# A helix and a strand against SecB

The binding site on the preprotein translocase subunit SecB from Micrococcales posed two chemical problems at once. An exposed β-strand needed partners for its backbone hydrogen bonds, while the neighboring nonpolar surface, bordered by charged residues, needed to be shielded from water. A 72-residue minibinder was the starting point.

Target sequence: MLPVVELTEIKVYEITGRRIDDPDAAVEPEQSLDVQARGSENWFETRVKLSVDTSEAQLLADVGAVFTFSEPLKVPQVAAGEFVEKVGVMAVYPFLREHIFTTAGRLGVAPPVLGLLRAGTFTIASDQQDSDR

Starting binder: SRLAEAFILIAARIAVVMAYPPEERRERARRAAEMFPEELREEFLEIYREIARQYRESGGKEFRVRRRFPLN

The two are predicted to dock like this:
Amino acid sequence: MLPVVELTEIKVYEITGRRIDDPDAAVEPEQSLDVQARGSENWFETRVKLSVDTSEAQLLADVGAVFTFSEPLKVPQVAAGEFVEKVGVMAVYPFLREHIFTTAGRLGVAPPVLGLLRAGTFTIASDQQDSDR
Amino acid sequence: SRLAEAFILIAARIAVVMAYPPEERRERARRAAEMFPEELREEFLEIYREIARQYRESGGKEFRVRRRFPLN
């Protein structure tokens, strides 16, 4: 019998934004990704923090997707693993993108162009057939 | 920048590998790396080794990986 895996919570740990008020500050535009995973036999969490530093703002979103199992996970399950991979990424990625975009709007700064949005091709190639193999 | 885009997927895929028994992980990681474009496979395996080390140190409970990328 395969365990049922459910997404039971989306946790927003932090959403912050700070407008940069010093036009002379030397800031090289940069993004930082921090990926964490933790869990036990009954649950696990995939958590991603995205920080974006630009000359106009410092933006941060930190979000976790929590999954629970119907039975303790004692033997690896291929189907469960693929579900976690697909659902975990799809659950966290849109929230990170939306929070960063919305926070930039609240500060009155141009929203950063996130590579994650353009990587949809790359991510999609991972979930779709790659035409250049 | 393409590495930034792939980084989340790589980490998530390795988390799946770590759900398997330790003796199966290396082969599963090798197969999983083949699902990614060839230019990312070395980075995939580097991140795998980093996560596997953290798993050993935490008793199989957690990992944390971080990467920084130019915005453009």

The binder's strand paired with target residues 31 to 37, and its first helix lay alongside. Each mutant was compared with the baseline, the best design so far. All structures and binding effects here were computed, not measured, and could be mistaken. Residues belong to the binder unless assigned to the target.

## The helix tip and the paired strand

Ala19, late in the first helix, had no steady target contact. With Ala19Tyr swapped in, the binder was predicted to bind much like the baseline. The ring reached target Leu73, apparently to little effect, and was not kept.

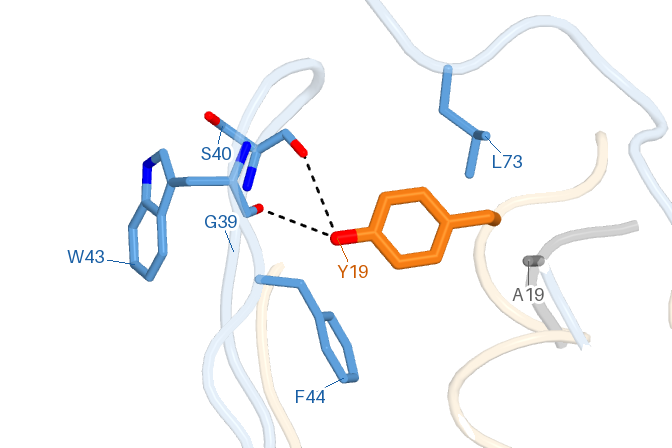
Ala19Tyr near target Phe44 and Leu73, with the old side chain gray, the new one orange and target residues blue. Each close-up shows one of several predicted models, with close polar atoms joined by dashes; the text counts only contacts that most of the models share.

Arg64Gln concerned a strand residue that touched target Gln36 and formed a salt bridge with target Asp34, close to target Lys49. It helped predicted binding and became the baseline. Glutamine kept the packing and hydrogen-bonded to the aspartate, probably gaining by removing a positive charge from beside the lysine.

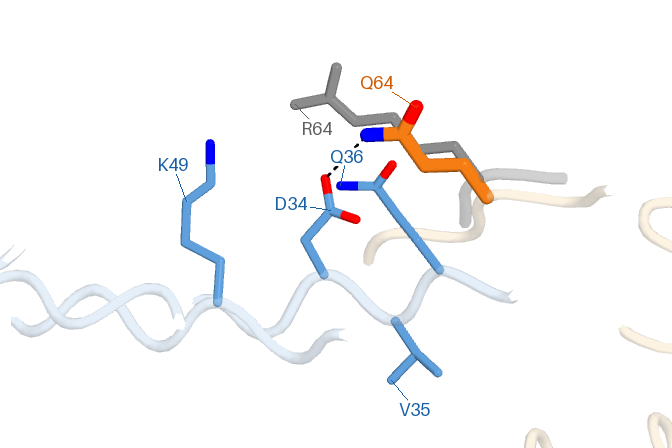
Arg64Gln with target Asp34, Gln36 and Lys49.

Ile8Leu/Leu71Val changed a helix residue resting on target Leu33, Val89 and Tyr93, and a loop residue lying along target Pro29 to Gln31. The net result was essentially unaffected binding in the model, and the baseline stood. Leu8 added target Leu117. Val71 lost a backbone hydrogen bond to target Pro29 while Pro70 gained one to target Gln31, perhaps an even trade.

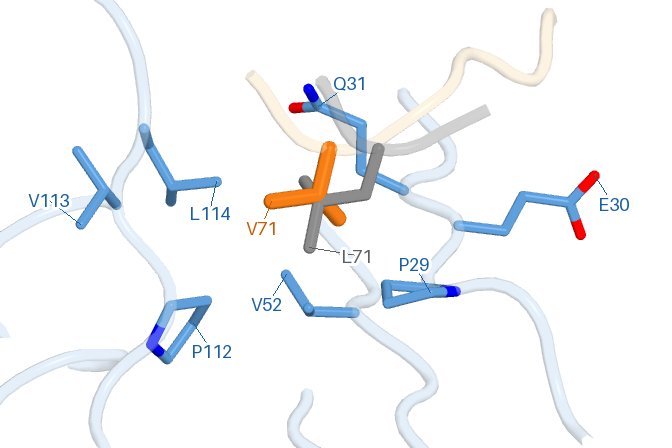
Leu71Val beside target Pro29, Glu30 and Gln31.

## The face of the first helix

Leu9 touched target Phe122, and Ala12 touched target Glu85. When Leu9Val/Ala12Arg was made, predicted recognition deteriorated sharply. Val9 added target Ile124 and Arg12 hydrogen-bonded to the backbone of target Glu85, but Arg13 lost its salt bridge to that glutamate and Ile8 left target Val89. The long arginine may have crowded its neighbors, although neither replacement was tested alone.

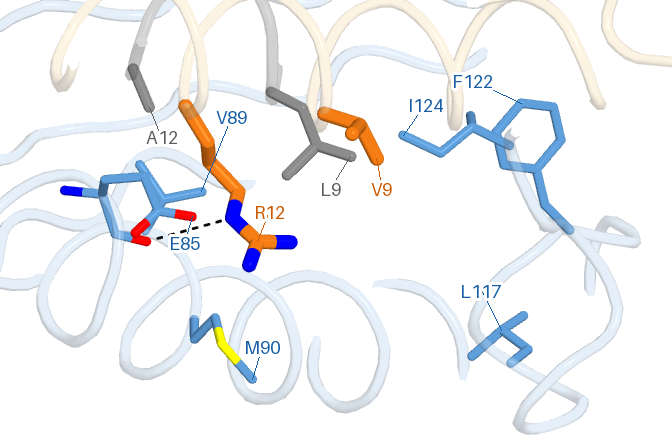
Leu9Val/Ala12Arg with target Glu85, Val89, Phe122 and Ile124.

Val16 lay against target Glu82 and Glu85. Introduced here, Val16Glu was a setback for predicted binding. The new carboxylate touched target Gly81 and sat near target Glu85, where like charges probably repelled.

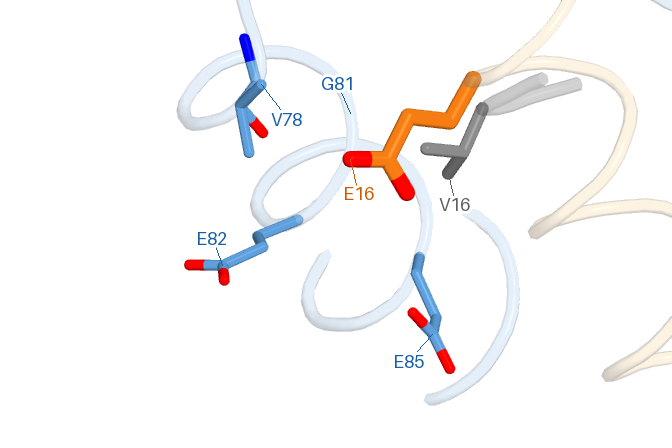
Val16Glu among target Gly81, Glu82 and Glu85.

Phe7 rested on Leu33 and Val35 of the target strand. Swapping in Phe7Leu left a far weaker predicted binder, with no reliable placement on the target. Leucine is also nonpolar, so the ring's size or flat shape probably mattered.

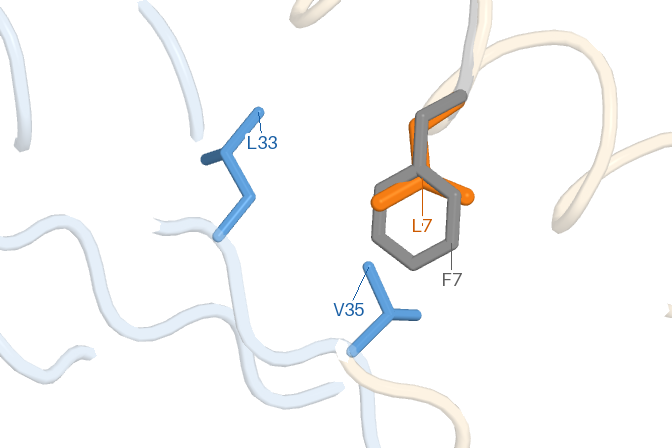
Phe7Leu, laid onto the earlier pose, beside target Leu33 and Val35.

## Along the strand and the adjoining nonpolar surface

Val65Thr/Arg66Lys altered the strand, where Val65 paired with the backbone of target Val35 and Arg66 formed a salt bridge with target Asp34. The pair hurt predicted binding. Backbone pairing survived, but Lys66 touched the aspartate without the bridge. Either that loss or threonine's added polarity could have been responsible.

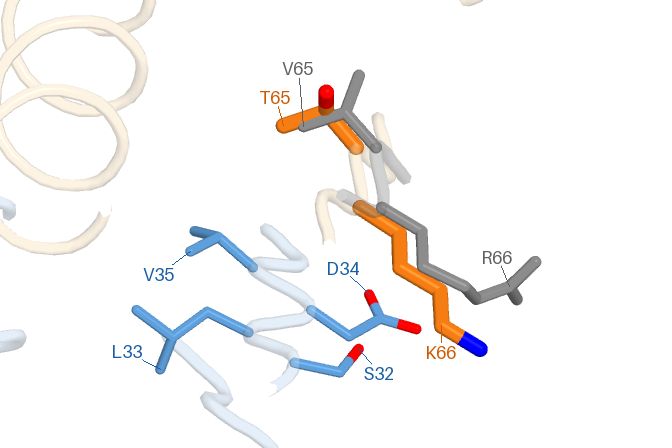
Val65Thr/Arg66Lys opposite target Ser32 to Val35.

In this baseline, Ala19 touched target Gln77, and Arg67 paired with the backbone of target Leu33. Ala19Ser/Arg67Val came out with much poorer predicted binding. The complex could not be modelled with confidence, leaving no contacts to explain the loss.

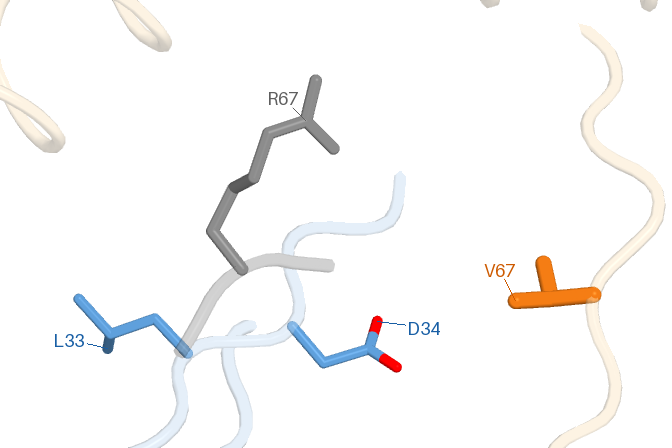
Arg67Val, laid onto the earlier pose, near target Leu33 and Asp34.

Ile8Leu/Ala19Leu returned to Ile8, on target Leu33, Val89 and Tyr93, and Ala19, on target Gln77. With both made, predicted recognition improved, giving a new baseline. Leu8 exchanged target Leu33 for target Val48, and Leu19 reached target Leu73. Better nonpolar fit was a plausible cause, but reaching that leucine could not be the whole explanation, since Tyr19 had done so too.

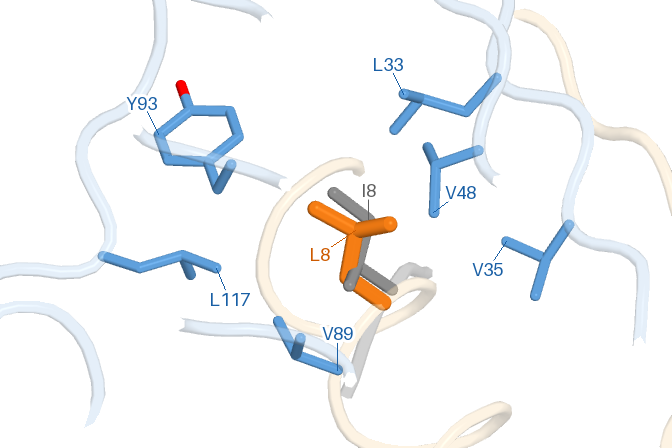
Ile8Leu among target Leu33, Val48, Val89 and Tyr93.

Leu8 now lay on target Val48, Val89 and Tyr93, while Tyr20, just past the helix, touched target Pro76. Leu8Tyr/Tyr20Ile was a setback in the calculation. Tyr8 hydrogen-bonded to the backbone of target Val84, Glu85 and Gly88, and Ile20 only grazed target Gln77. The binder shifted, pulling Phe7 and Ala11 away from target Leu33 and Val35, respectively. The new hydrogen bonds apparently did not repay the lost packing.

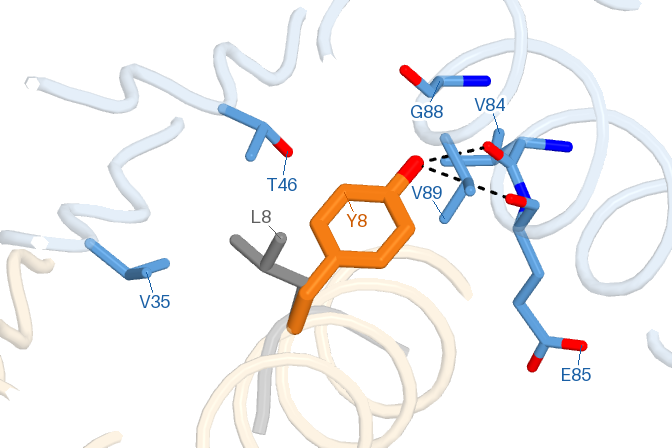
Leu8Tyr, with the old binder laid onto the new pose, near target Val84, Glu85, Gly88 and Val89.

Arg13 formed a salt bridge with target Glu85, and Arg66 formed one with target Asp34, near target Lys49. Swapping in Arg13Ile/Arg66Lys gave a stronger predicted binder, which became the baseline. Both bridges disappeared, and Ile13 had no steady contact. The binder settled differently, with Leu3 on target Leu33 and Leu50, and Phe7 on target Val89. This repacking may have supplied the gain. Lys66 had also appeared in a weaker mutant, so it could not be credited alone.

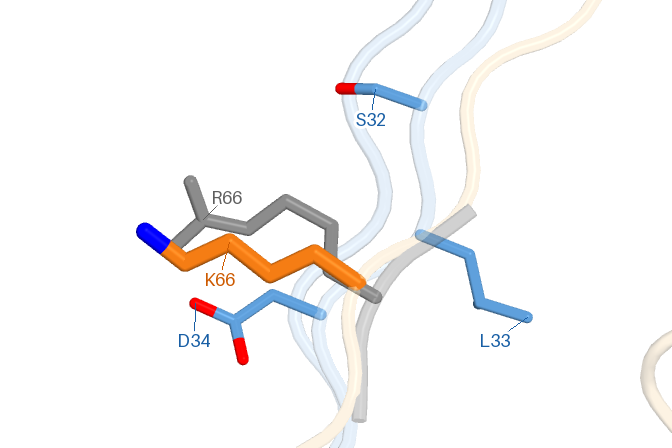
Arg66Lys beside target Ser32, Leu33 and Asp34.

Ala11Phe/Pro70Leu enlarged a helix residue on target Met90 and a strand residue that only brushed target Pro29 and Glu30. It hurt predicted binding severely. Phe11 reached into a pocket including target Phe44, Phe67 and Val84, while Leu70 remained peripheral. The binder moved, and Ile14 and Met18 lost target Phe83, suggesting that the ring gained its contacts at its neighbors' expense.

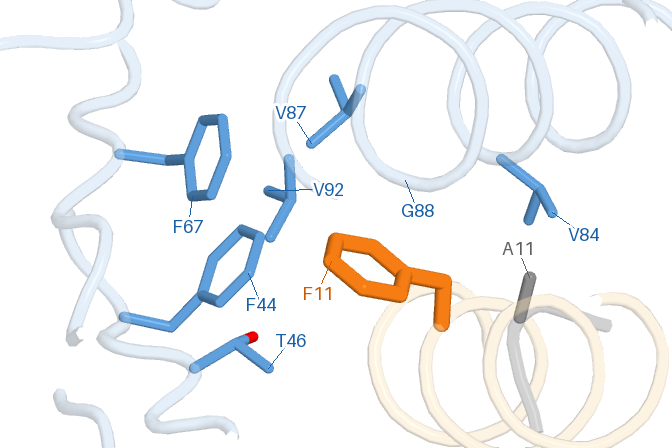
Ala11Phe among target Phe44, Phe67, Val84 and Val87.

## The rim of the interface

Pro37, in a loop, had no steady target contact, whereas Phe69 packed against target Gln31 and paired with its backbone. The verdict on Pro37Tyr/Phe69His was far poorer predicted binding. No dependable arrangement emerged, so a disturbed loop could not be distinguished from the effect of a more polar ring on the strand.

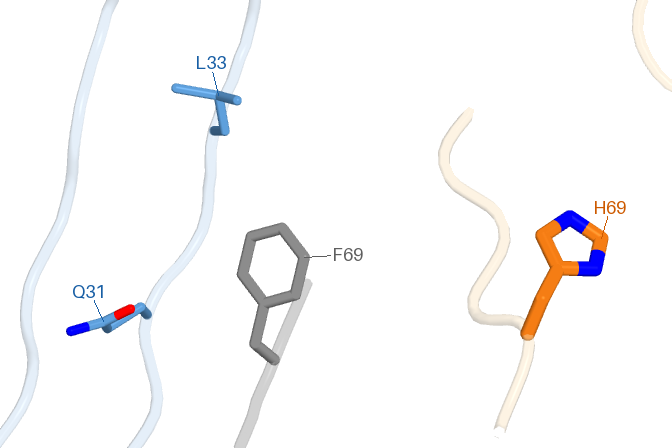
Phe69His, laid onto the earlier pose, beside target Gln31 and Leu33.

Leu3 covered target Leu33 and Leu50, and Gln64 contacted target Asp34 and Gln36. Once Leu3Lys/Gln64His was made, predicted recognition deteriorated. His64 preserved glutamine's contacts, but Lys3 had no steady partner, and in the shifted complex Phe7 left target Val89 and Tyr93. Placing a charge at a nonpolar contact seemed the likelier cause.

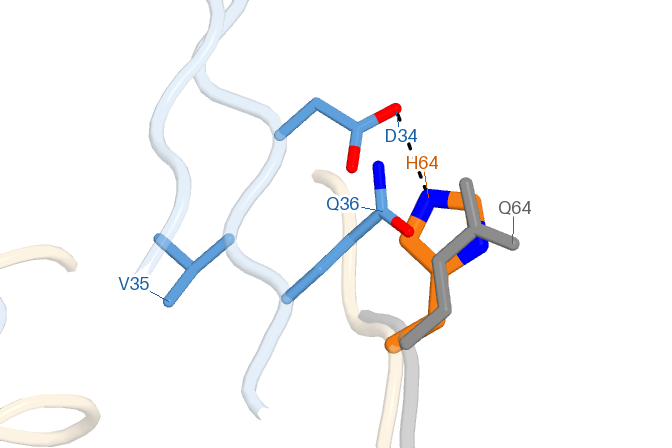
Gln64His with target Asp34, Val35 and Gln36.

Arg68, on the strand, touched target Ser32 and formed a salt bridge with target Glu30. Arg68Glu was a roughly neutral change for predicted binding and was not retained. Glu68 still touched the serine but now faced a like charge, which surrounding water may have screened.

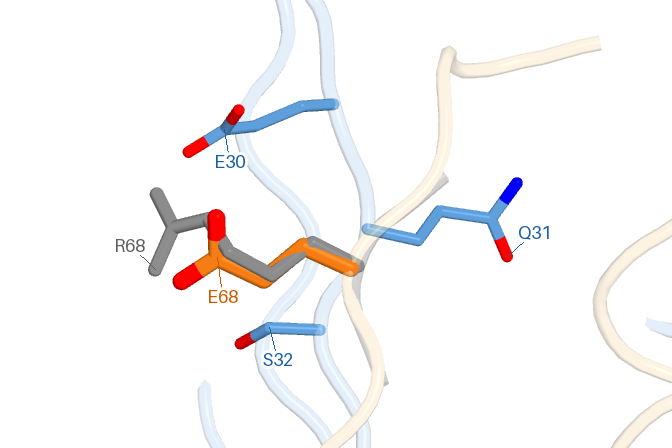
Arg68Glu near target Glu30 and Ser32.

Leu3 lay on target Leu33 and Leu50, while Leu19 now nestled among target Leu73, Val75, Val78, Ala80 and Phe83. With Leu3Glu/Leu19Ala swapped in, the binder ended up far weaker in the prediction. Neither new residue held a steady contact, and the binder shifted, probably because both ends of its helix had lost their nonpolar anchors.

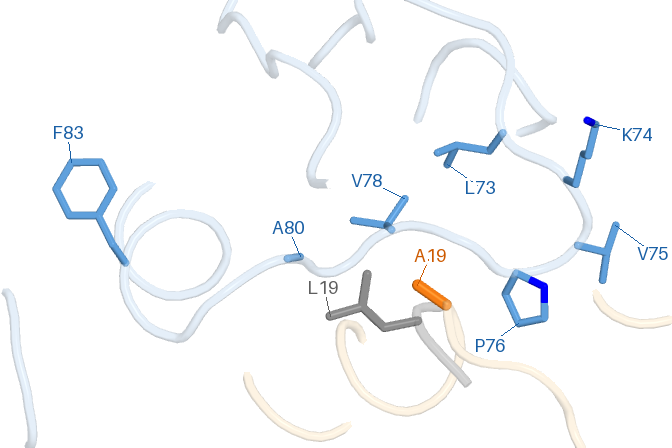
Leu19Ala amid target Leu73, Val75, Val78, Ala80 and Phe83.

Ala32Thr/Leu71Trp involved a second-helix residue with no steady contact and the loop leucine on target Pro29 to Gln31, Val52 and Thr54. It scarcely changed predicted binding, and the baseline stayed. Thr32 touched target Ile124 and hydrogen-bonded to the backbone of target Ala125. Trp71 kept its backbone bond to target Pro29 but lost target Glu30 and Thr54, so gains and losses may have cancelled.

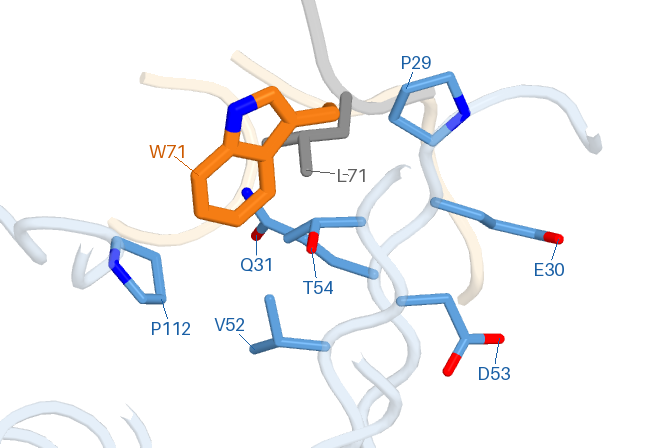
Leu71Trp near target Pro29, Gln31 and Val52.

Phe36, in a loop, grazed target Ile124, and strand residue Glu62 lay against target Arg38. The result for Phe36Leu/Glu62Gln was nearly unaffected predicted binding, and it was not adopted. Leu36 touched target Phe122, and Gln62 stayed against the arginine, suggesting that the negative charge had contributed little.

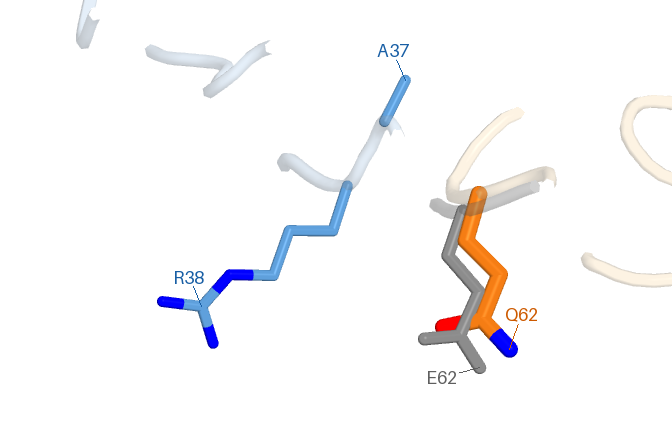
Glu62Gln beside target Ala37 and Arg38.

## The assembled interface

The best design carried Ile8Leu/Arg13Ile/Ala19Leu/Arg64Gln/Arg66Lys. It had a confidently modelled interface and was predicted to bind far better than the starting binder.

Final binder: SRLAEAFLLIAAIIAVVMLYPPEERRERARRAAEMFPEELREEFLEIYREIARQYRESGGKEFQVKRRFPLN

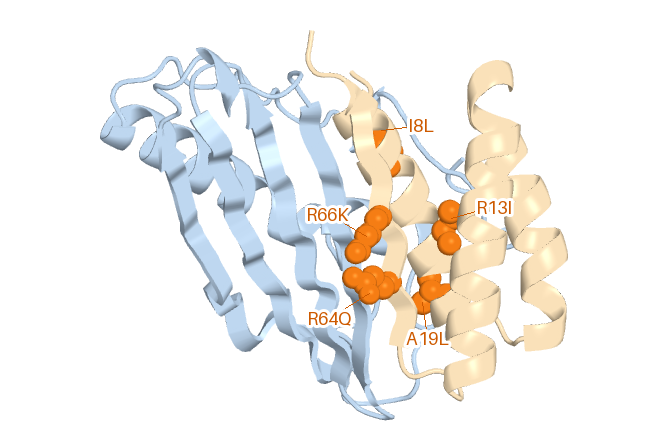
The final complex, with the target pale blue, the binder pale orange and side chains that differ from the start as orange spheres.

The predictions favored a strand paired with the target backbone from Pro29 to Gly39, through binder positions 61, 63, 65, 67, 69 and 71. Neutral, hydrogen-bonding glutamine suited position 64, near target Asp34 and Lys49. Val65, Arg67 and Phe69 were safest left alone, although each was replaced only as part of a pair. Positions 62, 68 and 71 were more tolerant, and the salt bridges from positions 13, 64, 66 and 68 appeared dispensable.

On the helix, the predictions favored nonpolar side chains of fitting size: leucine at 3 for target Leu33 and Leu50, phenylalanine at 7 for target Leu33, Val89, Tyr93 and Leu96, and leucine at 8 for target Met90 and Phe122. Small Ala11 accompanied them, and Ile14, Met18 and Leu19 gathered around target Phe83. The clearest things to avoid were shrinking Phe7 to leucine and placing an acid at 16. Paired replacements also argued against charge at 3, aromatic bulk at 8 or 11, and arginine at 12.